The target is FliW, a flagellar assembly factor from Lachnospiraceae. The site is a patch of strands and neighbouring loops, largely hydrophobic but with several charged side chains.

Target sequence: MDINAKYFGQVSYEKNEAIHIINGLIGFEAYTEYLPIPFHEDSDSLISLQSLEDETLSFILMNPFGIRDDYSPSLSDEDLRELDAKASEDLSYYVVCVMRDSVAESTVNLKAPLVVNARTRQARQIILDQSEYTFRHVLGDMIKEES

The starting design is a helical minibinder of 73 residues: MSLKEKLIEKYEKIVKNSVKNYEKYKEKYGITKEEFSELVRDQMESALYGPDIDQEEFMKLMYELLVLLLKKK

Backbone model:
């Protein structure tokens, strides 16, 4: 299967590399089929979440544990059931990144991760009920703290 | 149609659809209209990132539309 990806041009992929986002990303509910494409080989630090339904549509995602190793999302029982989560190791977390002129000024949404069940290849964007997370965390504040 | 005009048409449709979906997020998560509008703005901004458009003016127009439509609901 082939697509003209926003950041990569022509990309070939297998059907099992795609993910289905149940009800889409918030605000983008009409788009459910995506291909995650890492910007760097062998890294999930920065990912293009490429729509398979609109070749001009891609989100920039980051691995939140790579930014902040104390990231501790807590999902409700309902969220776990809706993801068909049978074990915690089934789930991977990614956060939408808003890129600015510099990485240090860029922000990530730690409060509303995209949660992917690797076993089923299904995902949901979930809003966490944890007051320590906001929709905007500045990368420069977190990167300096951990380095 | 210019690239800018195509993006305006697409994102006006995205904004209108997102407003239709607000009530389910309010019911499930308790998110306010203000929180929802900021979240959708950020997700549109991530989706629009690239070298070929002045995102500041475009985002201002789309965010103003989003807030207006949420206020009418």

Binder helix 1 lies along the target loop from I26 to Y31. Helix 2 meets the same loop, the strand residues F59 and V98 of the target, and target F135 and R136. The binder loop after it reaches target K6 and Y7. All structures and binding effects here are predictions, and nothing has been measured. Each trial modifies the current lead, initially the starting design, and is compared with it.

## Trial 1: positions 45 and 47

Helix 2 takes E to Y at position 45 and A to T at position 47. E45 touches target V98 and forms a salt bridge with target R100, while A47 rests against target F28 and F59. The pair is predicted to be harmless but brings no gain, and is dropped. Y45 loses the salt bridge, and T47 adds contact with target L57 and S58, so the effects may cancel.

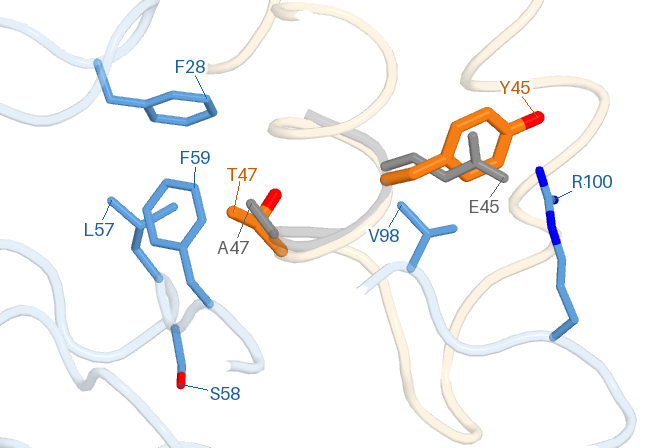
A to T at position 47 and E to Y at position 45 near target F28, F59, V98 and R100, with old side chains gray, new ones orange and target residues blue. Throughout, dashed lines are the polar contacts of just the one model drawn; the text counts only contacts that most of the models share.

## Trial 2: position 41

The substitution is R to K at position 41, in helix 2, where the arginine sits near the like charge of target R136. The prediction is essentially unchanged, and the current lead stays. K41 lies near target R100 as well as R136, and binder E38 pairs with the latter. Keeping the positive charge probably preserves much the same balance.

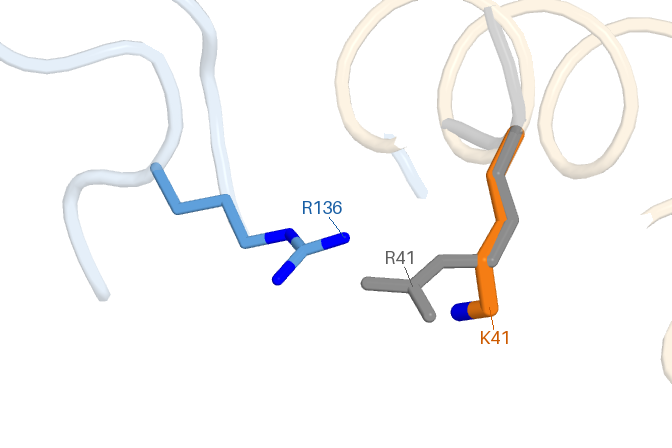
R to K at position 41, beside target R136.

## Trial 3: positions 29 and 47

This trial combines Y to E at position 29, in helix 1, with A to D at position 47. Y29 touches target I127, and A47 touches target F28 and F59. The design comes out behind in the prediction. E29 still reaches target I127. D47 gains a salt bridge with target K6 and a hydrogen bond to the backbone of target S58, but both it and binder Y11 lose target F28. Stripping water from a carboxylate beside hydrophobic residues may cost more than the new bonds repay, though position 29 could also contribute.

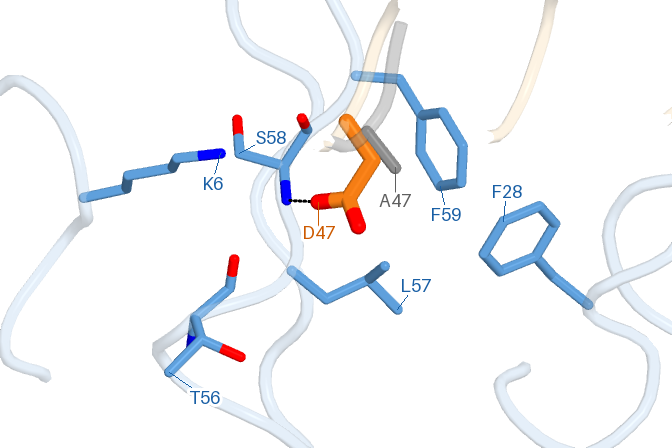
A to D at position 47, among target K6, F28, S58 and F59.

## Trial 4: positions 51 and 56

The substitutions are P to Y at position 51, in the loop after helix 2, and E to P at position 56, in helix 3. Neither old residue has a lasting contact with FliW. Together they are predicted to stabilize the complex, and the design becomes the current lead. Y51 lies against target K6 and T56 and hydrogen bonds to the latter's backbone, while binder Q43 gains target V96. The wider interface is a plausible cause, although P56, which stays off the target, may help shape the binder.

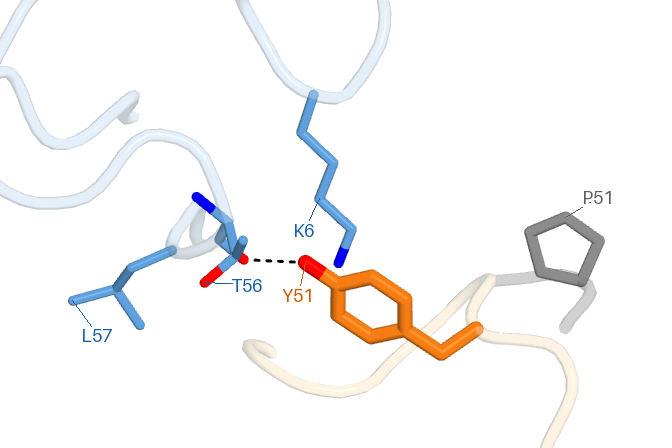
P to Y at position 51 near target K6, T56 and L57, with the old binder overlaid on the new pose.

## Trial 5: positions 41 and 49

Here R to P at position 41 accompanies Y to R at position 49. R41 is near target R136, and the loop residue Y49 covers target I60 and M99. The combination is predicted to be severely damaging. R49 keeps the backbone hydrogen bonds to target K6 and Y7 but trades hydrophobic packing for bonds to the backbone of target M99 and R100. P41 makes no stable contact, and the binder shifts on the site. Proline may distort helix 2, and losing the ring may compound the harm.

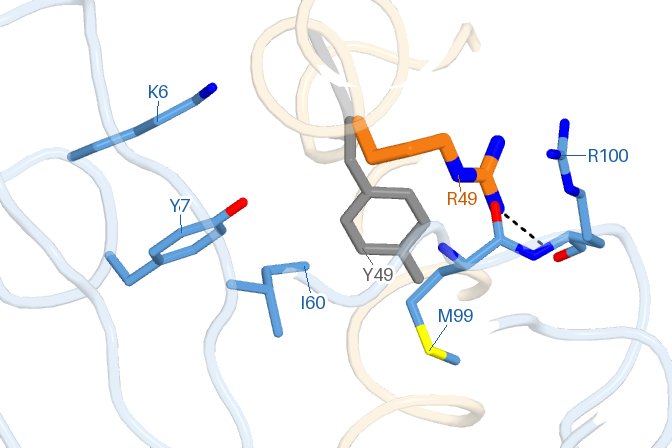
Y to R at position 49, with target K6, Y7, I60, M99 and R100.

## Trial 6: positions 40 and 51

The binder receives V to N at position 40, in helix 2, and Y to F at position 51. V40 sits against target G27, and Y51 engages target K6 and T56. This design comes out far behind in the prediction. N40 hydrogen bonds to the backbone of target G27, while F51 keeps its packing but loses the bond to target T56. Binder M44 also leaves target F28. A polar group in a greasy spot, the missing hydroxyl, or both could be responsible.

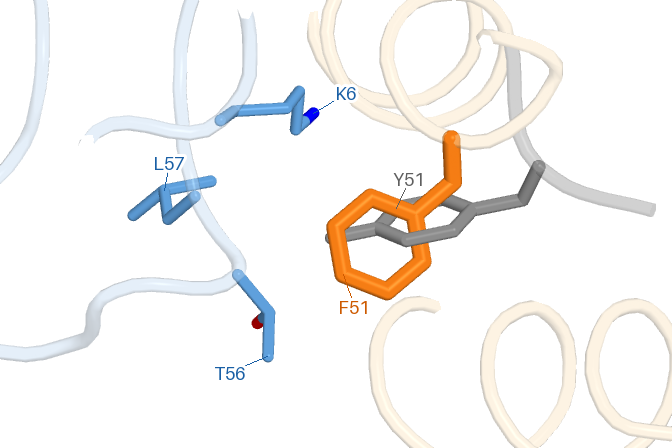
Y to F at position 51, beside target K6, T56 and L57.

## Trial 7: positions 10 and 36

K to E at position 10, in helix 1, is paired with F to W at position 36, in helix 2. K10 forms a salt bridge with target D54 and a hydrogen bond with target T56, and F36 leans on target I26. The pair is predicted to be harmful. E10 keeps the hydrogen bond but faces a like charge, and W36 still meets target I26. Helix 1 loses packing against target G27, E29 and Y31, suggesting that repulsion or the larger ring unsettles it.

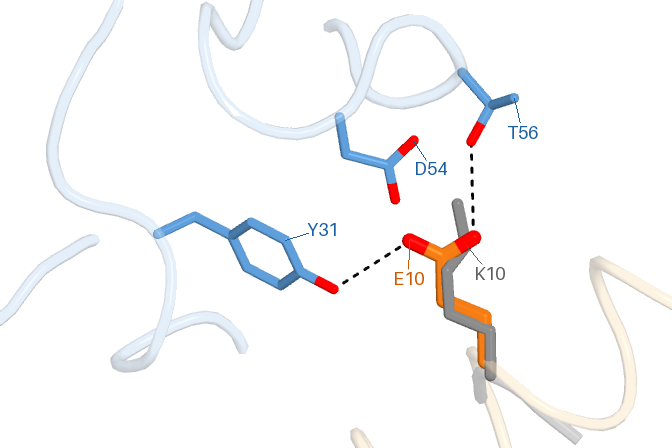
K to E at position 10, near target Y31, D54 and T56.

## Trial 8: position 73

The only substitution is K to I at position 73, the binder's C-terminus, which has no persistent contact with the target. It is predicted to be helpful and joins the current lead. I73 also stays clear of FliW, and binder D42 loses its packing against target R136. The contacts do not explain the gain.

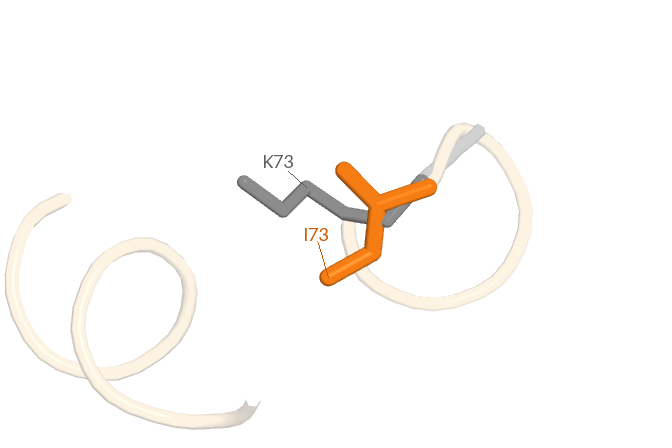
K to I at position 73, with no target residue close enough to draw.

## Trial 9: positions 10, 41, 55 and 68

This trial makes K to L at position 10, R to K at position 41, Q to I at position 55 and L to K at position 68. K10 bonds to target D54 and T56, R41 neighbours target R136, and the other two sit in helix 3, off the interface. The set is predicted to be advantageous, and all four are carried forward. L10 only grazes target Y31, D54 and T56, while I55 and K68 make no regular contact. K41 remains near target R136, which gains a salt bridge from binder E38 and packing from binder D42. That may help, but K41 alone made no difference in trial 2, and no single substitution can be credited.

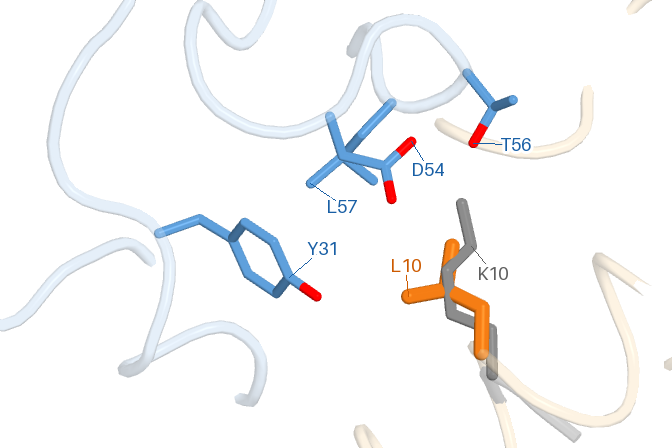
K to L at position 10, near target Y31, D54, T56 and L57.

## Trial 10: positions 36 and 51

The substitutions are F to R at position 36 and Y to F at position 51. F36 contacts target I26, and Y51 contacts target K6 and T56. They are predicted to destabilize the complex greatly. R36 keeps target I26 and pairs with target E29, yet helix 1 loses packing along that loop. F51 again lacks the hydrogen bond to target T56. Both designs with F51 fare badly, but each also replaces a hydrophobic residue in helix 2 with a polar one, so the cause remains open.

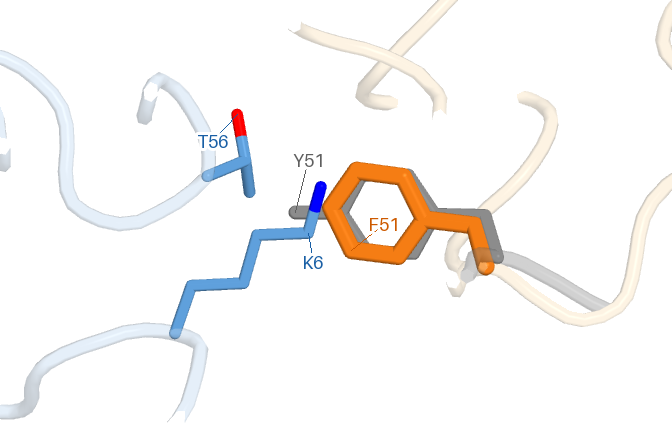
Y to F at position 51, with target K6 and T56.

## Trial 11: positions 10, 28, 36 and 38

Helix 1 takes L to Y at position 10 and K to A at position 28, and helix 2 takes F to Y at position 36 and E to I at position 38. L10 brushes target Y31, and F36 touches target I26. K28 and E38 form salt bridges with target E82 and R136, respectively. The result is predicted to be very harmful. Y10 settles against target Y31 and L57, Y36 keeps target I26, and I38 touches target R136. However, both salt bridges vanish, and binder I14 and S18 lose target Y31 and G27. These losses probably outweigh the added packing.

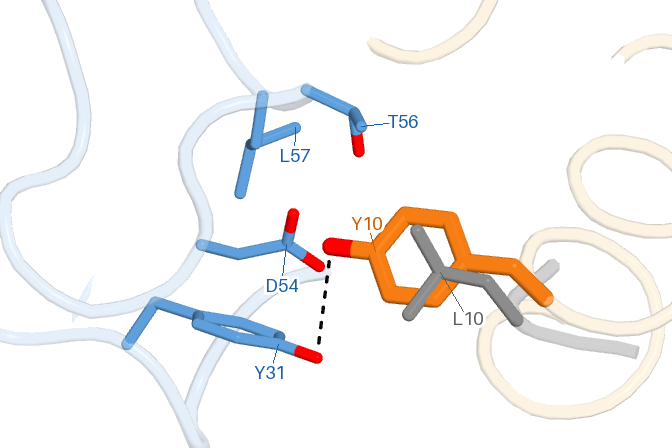
L to Y at position 10, among target Y31, D54, T56 and L57.

## Trial 12: positions 41 and 48

In helix 2, K to D at position 41 comes with L to Y at position 48. K41 is close to target R136, and L48 skims target K6. In the prediction, the design comes out behind. D41 and Y48 make only glancing contact with those same partners. Binder E38 loses its salt bridge to target R136, and I14 and S18 again lose their usual packing. The aspartate may disturb a nearby ion pair without supplying its own, though Y48 cannot be ruled out.

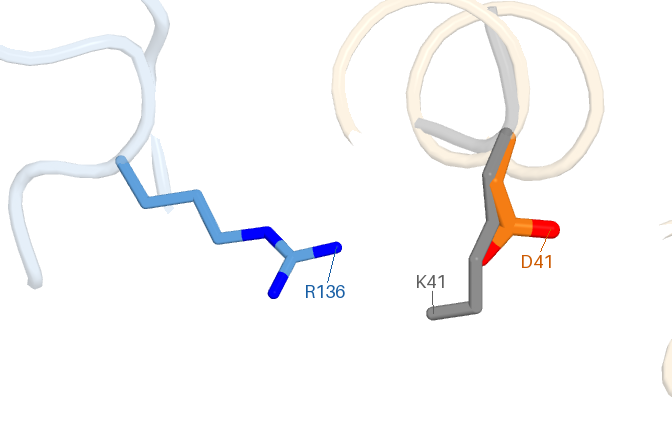
K to D at position 41, beside target R136.

## Trial 13: position 25

The substitution is Y to L at position 25, in helix 1. Y25 lies against target I26 and E29 and hydrogen bonds to the glutamate. Leucine is predicted to be tolerated, with no advantage, so the current lead keeps tyrosine. L25 retains only target I26, which suggests that this position's contact with target E29 is dispensable.

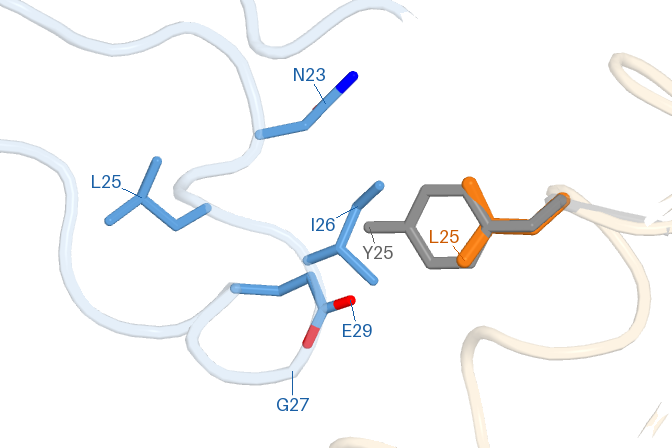
Y to L at position 25, near target I26, G27 and E29.

## Trial 14: positions 10, 17, 23 and 51

Helix 1 receives L to K at position 10, N to D at position 17 and E to D at position 23, and the loop receives Y to M at position 51. L10 lightly touches target D54 and T56, N17 grazes target E29 and A30, E23 has no regular partner, and Y51 engages target K6 and T56. The design comes out level in the prediction and is not kept. K10 recovers its bonds to target D54 and T56, neither aspartate holds a contact, and M51 keeps only target K6. The Y51 hydrogen bond therefore seems not to be essential, although gains elsewhere may mask its loss.

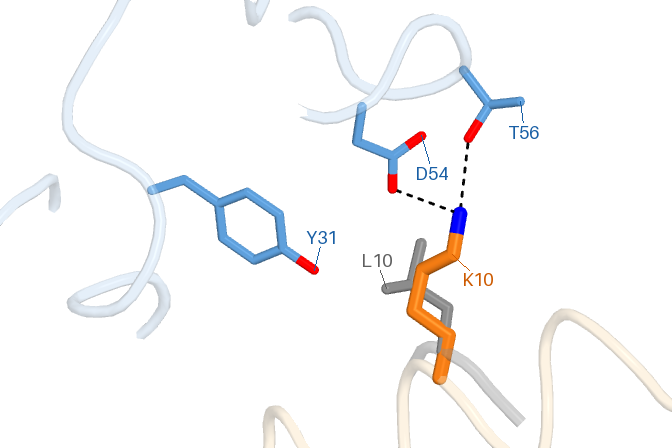
L to K at position 10, with target Y31, D54 and T56.

## Trial 15: positions 18 and 31

This trial joins S to D at position 18, in helix 1, with I to A at position 31, in the following loop. S18 fits against target G27, and I31 against target I127. The pair is predicted to be damaging. D18 keeps its contact but approaches the like charge of target E29, and A31 no longer reaches FliW. Helix 2 loses contacts with target I26, G27 and F135. Repulsion and lost hydrophobic bulk are both plausible causes.

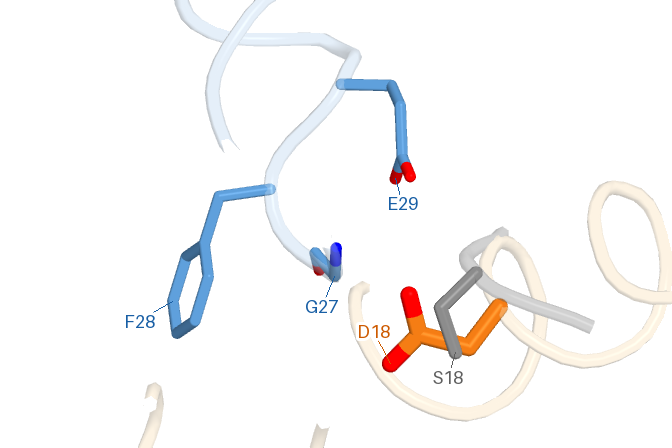
S to D at position 18, beside target G27, F28 and E29.

## Trial 16: positions 41 and 43

Helix 2 takes K to E at position 41 and Q to T at position 43. K41 sits near target R136. Q43 touches target F28 and V96 and hydrogen bonds to target Q125 and the backbone of target I26. The substitutions are predicted to be harmless but no better, and the current lead stands. E41 takes over from binder E38 in pairing with target R136. T43 gives up the hydrogen bonds and nestles against target F28 and F59. These exchanges appear to balance.

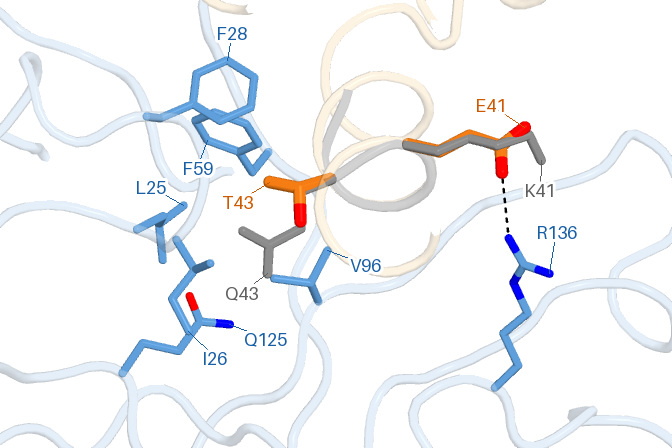
Q to T at position 43 and K to E at position 41, with target I26, F28, F59, Q125 and R136.

## The resulting design

The overall best is the design from trial 9, which comes out far ahead of the start in the prediction: MSLKEKLIELYEKIVKNSVKNYEKYKEKYGITKEEFSELVKDQMESALYGYDIDIPEFMKLMYELLVKLLKKI

It carries Y51 and P56 from trial 4, I73 from trial 8, and L10, K41, I55 and K68 from trial 9. Its interface is modelled with confidence.

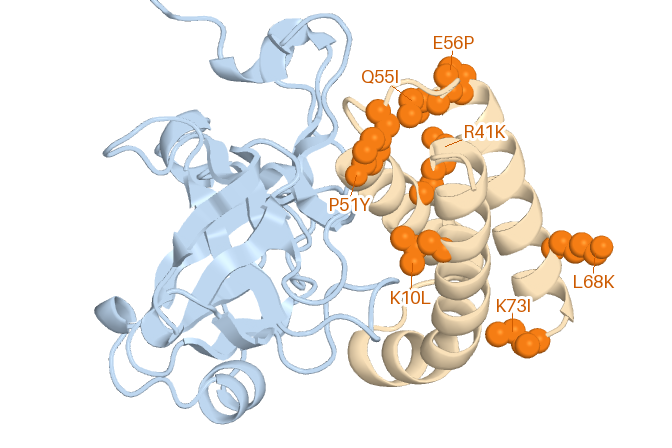
The whole final complex, with the target pale blue, the binder pale orange and side chains that differ from the start as orange spheres.

## What FliW wants from a binder

The predictions favor close, uncharged packing over the target loop from I26 to Y31, supplied by binder Y11, I14, S18, F36, L39, V40 and M44, with tyrosine or leucine at position 25. Loss of the contacts from I14 to target Y31 and from S18 to target G27 recurs among designs that fall behind. Further along, they favor a small neutral residue at position 47, Y49 over target I60 and M99, and tyrosine at position 51 against target K6 and T56, though methionine is tolerated there in one combination.

The favored design also pairs binder E38 and D42 with target R136, and binder K28 with target E82. Position 41 accepts arginine, lysine or, alongside T43, glutamate, and position 10 accepts leucine or lysine. Residues off the interface can matter too, as I73 shows.

The predictions argue against acids at positions 10, 18 and 47, proline within helix 2, arginine at 49, larger or charged residues at 36, and asparagine at 40 or phenylalanine at 51. Each of these warnings comes from combined substitutions, so the blame on any one residue is an inference.